Engineer: The target is a GAF domain-containing protein from Erysipelotrichaceae, with this sequence: MKTILNKQICAFLEESDKIAALSNVSACIQMSYKNINWVGFYFVKDDQLILGPFQGKPACTRIPFDKGVCGKCYRDKSVQRIDNVLAFSGHIACDCDSRSELCVPIIVNGKCVGEIDIDSPITSRFGQEEENEMLQAAYDIAQAYLQHHWI

The starting binder is an antibody Fv: VH: EVQLVQSGAEVKKPGSSVKVSCKASGGNFRFSTISWVRQAPGQGLEWMGGILLVDGSANYAQKFQGRVTITADESTSTAYMELSSLRSEDTAVYYCARNLFLRDGDDENFGSWGQGTLVTVSS VL: NFMLTQPHSVSESPGKTVTISCTRSSGSIDIEWLYWYQQRPGSAPTTVIYRDDERPSGVPDRFSGSIDSSSNSASLTISGLKTEDEADYYCQSLDYSTNENVFGGGTKLTVL

Structure prediction before any mutation:
Amino acid sequence: MKTILNKQICAFLEESDKIAALSNVSACIQMSYKNINWVGFYFVKDDQLILGPFQGKPACTRIPFDKGVCGKCYRDKSVQRIDNVLAFSGHIACDCDSRSELCVPIIVNGKCVGEIDIDSPITSRFGQEEENEMLQAAYDIAQAYLQHHWI
Amino acid sequence: EVQLVQSGAEVKKPGSSVKVSCKASGGNFRFSTISWVRQAPGQGLEWMGGILLVDGSANYAQKFQGRVTITADESTSTAYMELSSLRSEDTAVYYCARNLFLRDGDDENFGSWGQGTLVTVSS
Amino acid sequence: NFMLTQPHSVSESPGKTVTISCTRSSGSIDIEWLYWYQQRPGSAPTTVIYRDDERPSGVPDRFSGSIDSSSNSASLTISGLKTEDEADYYCQSLDYSTNENVFGGGTKLTVL
Repeated sequence: MKTILNKQICAFLEESDKIAALSNVSACIQMSYKNINWVGFYFVKDDQLILGPFQGKPACTRIPFDKGVCGKCYRDKSVQRIDNVLAFSGHIACDCDSRSELCVPIIVNGKCVGEIDIDSPITSRFGQEEENEMLQAAYDIAQAYLQHHWI
Repeated sequence: EVQLVQSGAEVKKPGSSVKVSCKASGGNFRFSTISWVRQAPGQGLEWMGGILLVDGSANYAQKFQGRVTITADESTSTAYMELSSLRSEDTAVYYCARNLFLRDGDDENFGSWGQGTLVTVSS
Repeated sequence: NFMLTQPHSVSESPGKTVTISCTRSSGSIDIEWLYWYQQRPGSAPTTVIYRDDERPSGVPDRFSGSIDSSSNSASLTISGLKTEDEADYYCQSLDYSTNENVFGGGTKLTVL
């Protein structure tokens, strides 16, 4: 069942311009989730993850596929819910105040085209409810990729 | 400034229905959530349900599931709450309240409430 | 599902400061936003705090909200109390798992 946030995201995804739509999606998530310090997108481009629209402090512009929580999300094509980023092998500290992270792949026709990435300054900020909500958001964004031809 | 103006007080018999309206003026109606909250005499606030105006989807408190219907008409910026199979314990003041999740100039304000509508259920 | 527990009543003298608590029974208060509403006798509620600690336009800065993670509670603090602050105060949060809004039981503030 879609949550209120999921439905609000769907409304923003009616916008046909990818950057405009995902800028509002990142803002909507930021306003809905308390105790996060970063939320945004990375896009698969030029054999790496490239920074997309986001809310928070400036972030790593480019992330290699073999680095960080986002790299593992890409390689595994699966959600990465990390309760303590300081314990994560290969962590890239784009913001030294981050303590937990949720990274969810956007899968279009079996390929990861990008990711939703959310950081929090407290450990264990993200549970099963947030994971499920962001998996649904990523699915809805994947449908917008198809609908609006954002390949 | 966003204002919510509700329809007037109603006296109803048990077993009937009531439909209360809530007209929004000002602000961005489409991206609002309108909630309905009631307050029986001497009691606290009780959430009944709400509607997300952009897609018209409604969500109801379990206690009222099957008796309450919440709708909206975007062309008139009006939300409606209909409560059926009325009983004397449904006597209450019914409020609408608006939450806006977008930052948009005059629409950054949060939590506007209507003036309330007294519904009295008596035989 | 969770409950929000408030004291039934509080009282304090004009010019003083009062704090009204709101304790979440289960799940972390740090996850969900918390709101405060004022209801004067015979009137509709009005929002005095949204998203833990923000004031809507028109609400005086003597109203403040805070979160105490260690006690899993929120507080509404009203400084420089005025007789017009005499009202019922409700906290509220969203239960994201059910999409239902949960109100506290309310606190009657008396200004003596």

Analyst: All structures and binding effects here are model predictions, so experiments might show something different.

Engineer: Numbering each chain sequentially, how should the light-chain N99E mutant rank against the starting design?

Analyst: Above it in predicted binding, so it becomes the current lead. Light-chain N99, in CDR-L3, rests against target I4. Glutamate keeps that contact, extends to target T3 and forms a hydrogen bond with the I4 backbone. Its extra length probably brings a hydrogen-bond acceptor within reach of the main chain. Elsewhere, heavy-chain F31 gains contact with target A11.

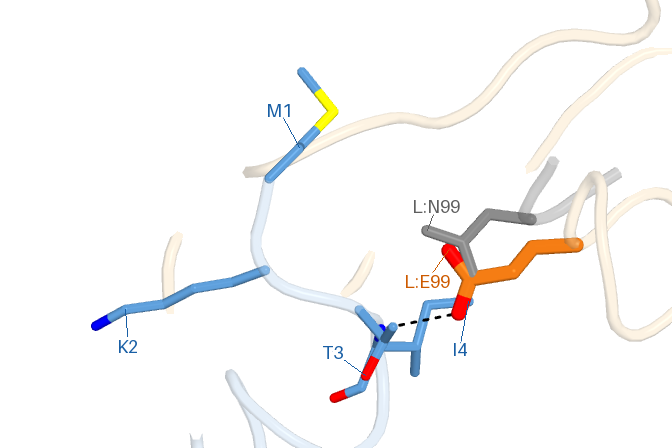
Light-chain N99E, with the old side chain in gray, the new one in orange, and target M1, K2, T3 and I4 in blue. Here and below, any dashes link polar atoms that lie close in one sampled model; the text counts only contacts that most of the models share.

Engineer: How does light-chain D52Y alter the interaction with the target?

Analyst: The predicted interaction is greatly diminished, and the current lead stays. Light-chain D52, in CDR-L2, forms a salt bridge with target K34. With tyrosine there, the binder cannot be placed reliably, so its new contacts are unknown. Losing the negative charge opposite the lysine is a likely cause, and the bulky ring may add to the cost.

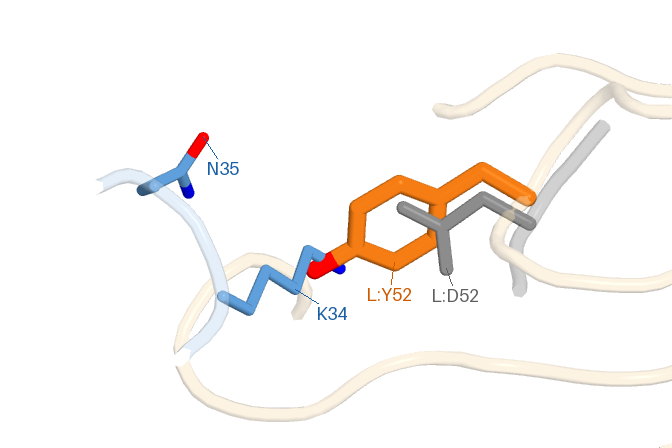
Light-chain D52Y laid onto the earlier design's pose, with target K34 and N35.

Engineer: Does binding go down after the heavy-chain L52G mutation?

Analyst: Yes, it is predicted to fall sharply, so leucine is retained. Heavy-chain L52, in CDR-H2, lies against K7 and Q8 on a target helix, while the glycine mutant has no dependable bound arrangement. Leucine can cover the hydrocarbon stems of those polar side chains. Glycine presumably leaves a gap and may also loosen the loop.

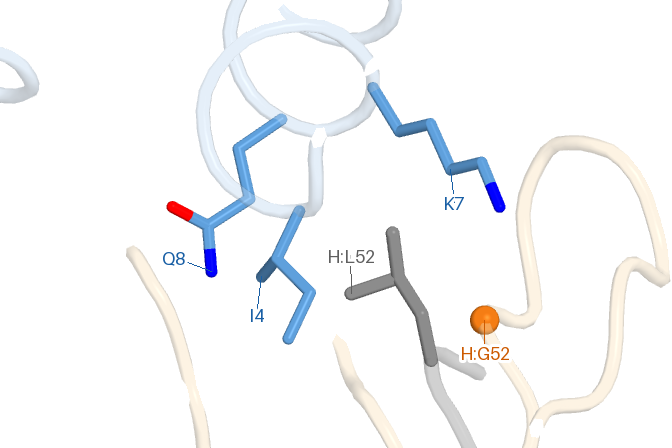
Heavy-chain L52G, with target I4, K7 and Q8.

Engineer: Verdict on light-chain D52R?

Analyst: Strongly detrimental in the prediction, and the current lead is unchanged. Arginine cannot replace the aspartate's salt bridge to target K34, and no trustworthy complex emerges. Two positive charges may repel here. But neutral tyrosine also fares badly, so the simplest shared explanation is the missing carboxylate, perhaps compounded by the size of both replacements.

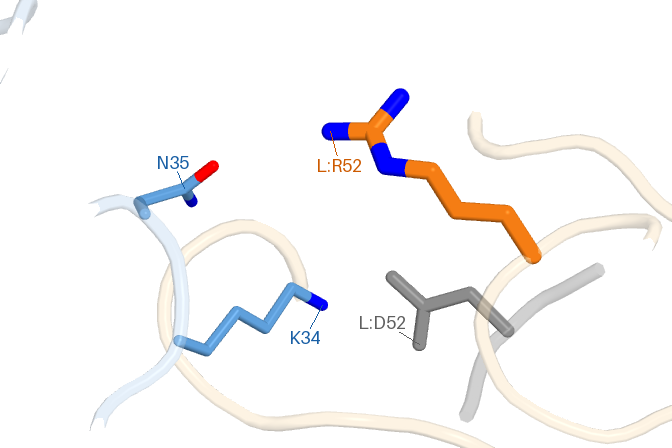
Light-chain D52R laid onto the earlier design's pose, with target K34 and N35.

Engineer: Where does heavy-chain L52Y rank against the current lead?

Analyst: Far below it in computed binding, so it is dropped. Leucine fits against target K7 and Q8, whereas the tyrosine mutant's position on the target is uncertain. A large, rigid ring with a polar tip may not fit that space. Together with the glycine result, this suggests that the site needs a side chain of moderate size.

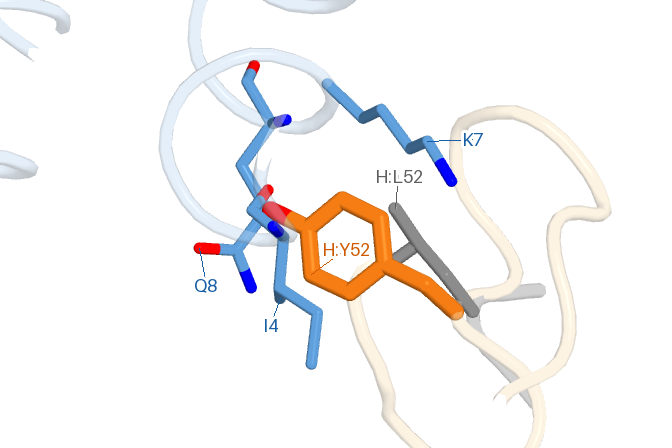
Heavy-chain L52Y laid onto the earlier design's pose, with target I4, K7 and Q8.

Engineer: What do heavy-chain S57Y and light-chain S97G together do to the interaction?

Analyst: They are predicted to weaken it severely, and neither is kept. Heavy-chain S57, in CDR-H2, sits against target K7 and hydrogen-bonds to it. Light-chain S97, in CDR-L3, only grazes target E129. The double mutant gives no reliable structure to compare. Tyrosine might crowd target K7, or glycine might make CDR-L3 too flexible, but the loss cannot be assigned to either mutation alone.

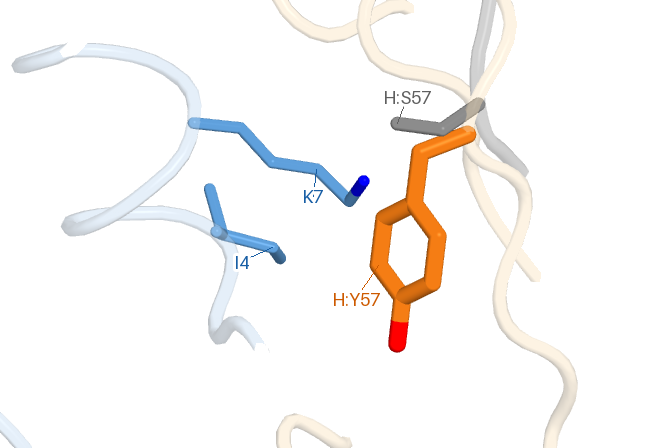
Heavy-chain S57Y, with target I4 and K7.

Engineer: Does light-chain E32G lower binding?

Analyst: No, predicted binding stays about level, and the current lead keeps its glutamate. This CDR-L1 position makes a backbone hydrogen bond to target K34, which survives with glycine. That suggests the acidic side chain adds little. Some packing disappears elsewhere without evident cost: heavy-chain L52 with target Q8, light-chain I31 with target R125, and light-chain Y96 with target E129.

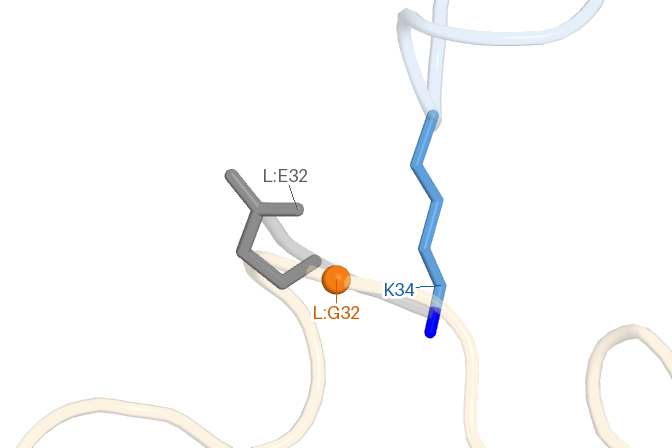
Light-chain E32G, with target K34.

Engineer: What is the verdict on light-chain Y96K?

Analyst: Highly beneficial for predicted binding, and this mutant becomes the current lead, with light-chain N99E carried along. The tyrosine, in CDR-L3, lies against target E129 and E133 and hydrogen-bonds to E133. Lysine trades those contacts for a salt bridge with E133. Target E129, E130 and E133 form an acidic helical patch, which a flexible, positive side chain probably suits better than an aromatic ring.

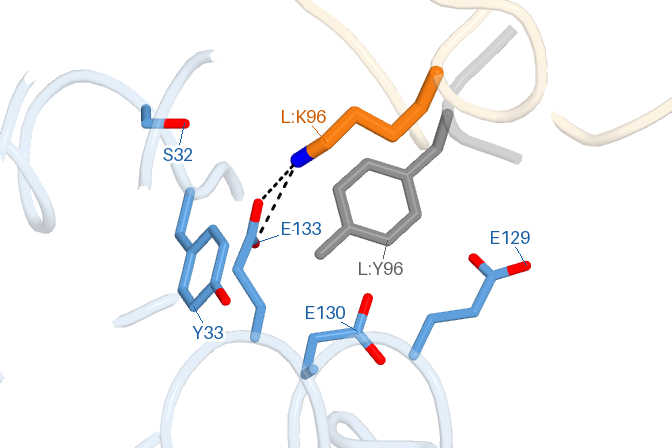
Light-chain Y96K, with target S32, Y33, E129, E130 and E133.

Engineer: How should light-chain K96I rank against the current lead?

Analyst: Far below it in modelled binding, so lysine stays. Isoleucine makes contact with target E129 but gives up the salt bridge to E133, and heavy-chain F101 loses its packing against target F12. Both tyrosine and isoleucine touch this patch and both trail lysine by a wide margin, which points to charge mattering more here than covering the surface.

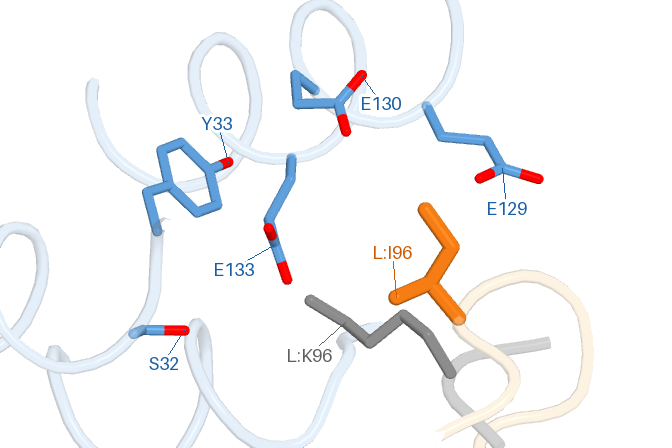
Light-chain K96I, with target S32, Y33, E129, E130 and E133.

Engineer: How does light-chain I31N change the interaction?

Analyst: It leaves the predicted interaction essentially unaltered and is not carried forward. In the current lead, this CDR-L1 isoleucine only brushes target K34, and asparagine does the same. With so little contact, the choice between a nonpolar and a polar side chain seems to matter little.

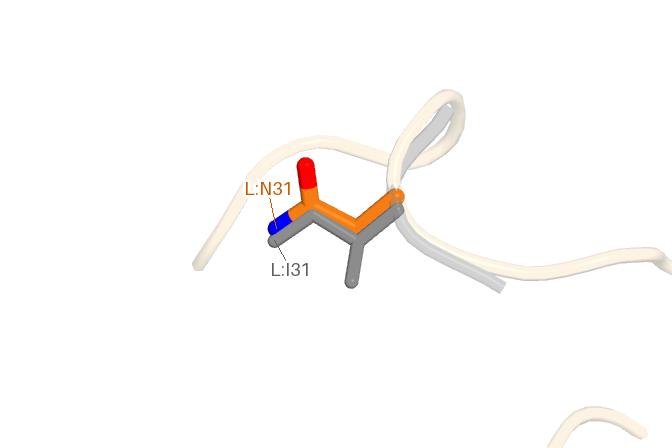
Light-chain I31N, with no target residue close enough to be drawn.

Engineer: Is binding reduced by light-chain I29T?

Analyst: No, it is expected to hold roughly steady, and isoleucine stays. Light-chain I29, also in CDR-L1, has only a glancing contact with target K34 in the current lead, while threonine shows a backbone hydrogen bond to it. The starting design makes such a bond with isoleucine, so it probably reflects a small shift of the loop more than the threonine's chemistry.

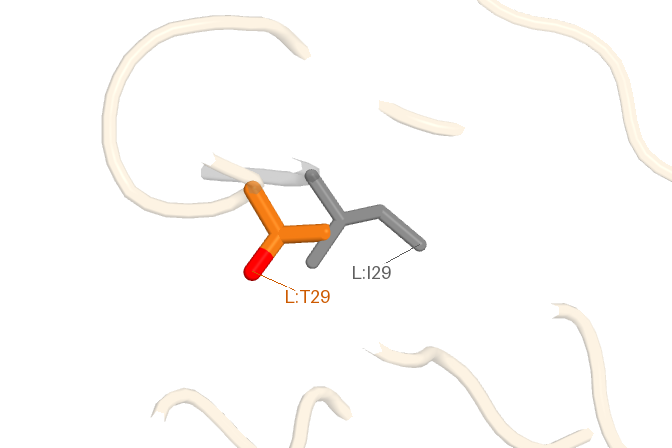
Light-chain I29T, with no target residue near enough to appear.

Engineer: Verdict on heavy-chain V54Y?

Analyst: Neutral in the prediction, so the current lead keeps valine. Heavy-chain V54, in CDR-H2, rests on target A11. Tyrosine spreads across target C10, A11 and E14, with hydrogen bonds to E14 and the C10 backbone. The contacts do not explain why this brings no gain, though new hydrogen bonds on an exposed surface often just replace bonds to water.

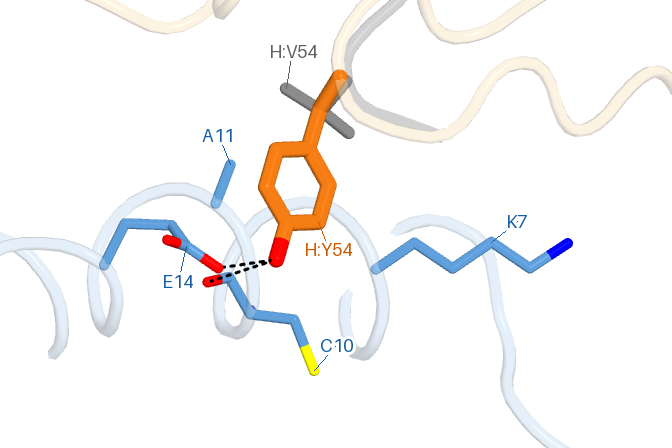
Heavy-chain V54Y, with target K7, C10, A11 and E14.

Engineer: Where does heavy-chain L52I stand relative to the current lead?

Analyst: About level in predicted binding, and leucine remains. In the current lead, leucine leans on target K7, and isoleucine preserves that contact. Given the large losses with glycine and tyrosine, the position appears to need a medium-sized aliphatic side chain, with some freedom in how it branches.

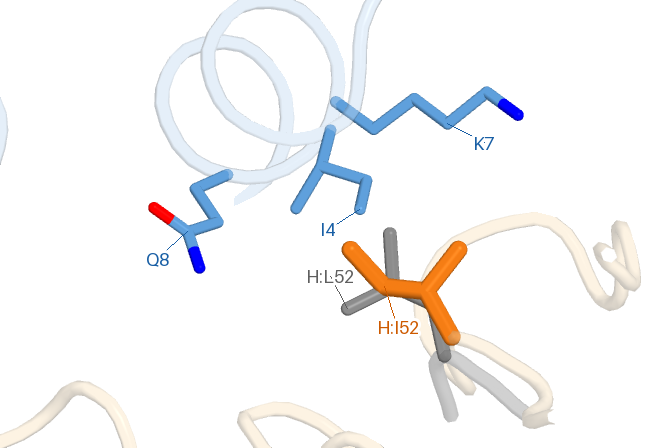
Heavy-chain L52I, with target I4, K7 and Q8.

Engineer: What effect does light-chain W33Q have on the interaction?

Analyst: The computed interaction is diminished, so tryptophan is retained. Light-chain W33, in CDR-L1, hydrogen-bonds to the backbone of target M31 and lies along target K34. Glutamine does both as well, so the contacts alone do not account for the loss. The broad, rigid indole may cover the lysine's stem better than a flexible amide can.

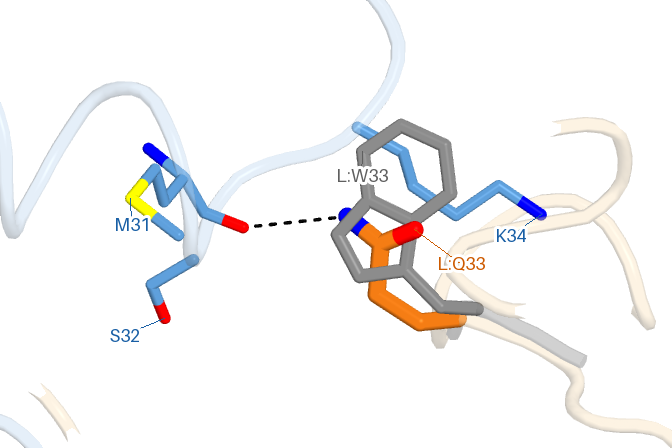
Light-chain W33Q, with target M31, S32 and K34.

Engineer: Does binding drop with heavy-chain F110Y and light-chain D30L together?

Analyst: No, it is predicted to rise, and the double mutant becomes the current lead. Heavy-chain F110, in CDR-H3, has no consistent contact with the target, and tyrosine just reaches target M31. Light-chain D30, in CDR-L1, skims target K34 and N35, whereas leucine makes a backbone hydrogen bond to N35 and settles against target I122. Pairing these nonpolar side chains is a plausible benefit, but neither mutation appears alone, so the gain belongs to the pair.

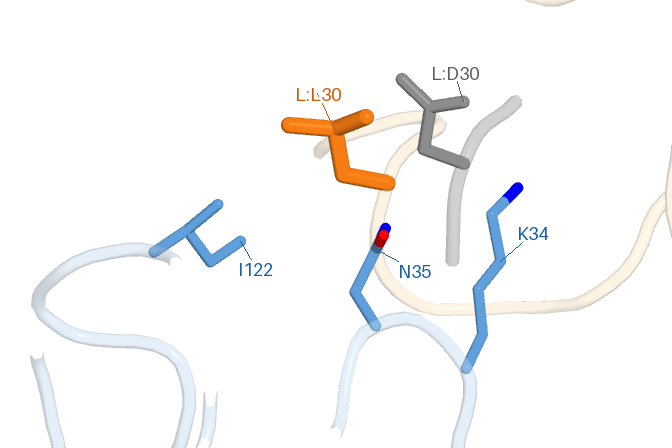
Light-chain D30L, with target K34, N35 and I122.

Engineer: Which design is best overall?

Analyst: The one combining light-chain D30L, Y96K and N99E with heavy-chain F110Y. Its predicted binding is far better than the starting design's, and its interface is modelled with confidence. Its sequence is: VH: EVQLVQSGAEVKKPGSSVKVSCKASGGNFRFSTISWVRQAPGQGLEWMGGILLVDGSANYAQKFQGRVTITADESTSTAYMELSSLRSEDTAVYYCARNLFLRDGDDENYGSWGQGTLVTVSS VL: NFMLTQPHSVSESPGKTVTISCTRSSGSILIEWLYWYQQRPGSAPTTVIYRDDERPSGVPDRFSGSIDSSSNSASLTISGLKTEDEADYYCQSLDKSTEENVFGGGTKLTVL

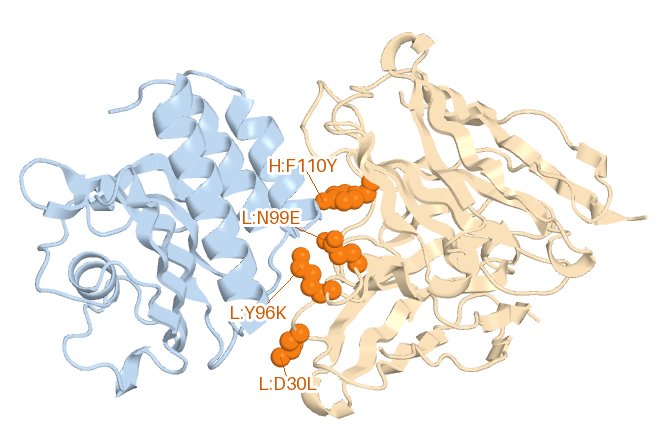
The whole final complex, with the target in pale blue, the binder in pale orange, and side chains that differ from the start as orange spheres.

Engineer: What does this target want from a binder?

Analyst: The predictions favor matched charges: lysine at light-chain 96 for target E133, and aspartate at light-chain 52 for target K34. They also favor tryptophan at light-chain 33 beside target M31 and K34, and glutamate at light-chain 99 to reach the backbone of target I4. Light-chain L30 and heavy-chain Y110 are favored as a pair.

Against target K7, they favor leucine or isoleucine at heavy-chain 52. Along the same helix, the modelled interface includes heavy-chain S57 bonded to target K7, heavy-chain F31, F101 and L102 around target F12, and heavy-chain R30 paired with target E14, although no mutant isolates their contributions.

Light-chain 29, 31 and 32 and heavy-chain 54 tolerate the replacements tried, without gain. The predictions argue against giving up either light-chain salt bridge, placing glycine or tyrosine at heavy-chain 52, swapping light-chain W33 for glutamine, or combining heavy-chain S57Y with light-chain S97G.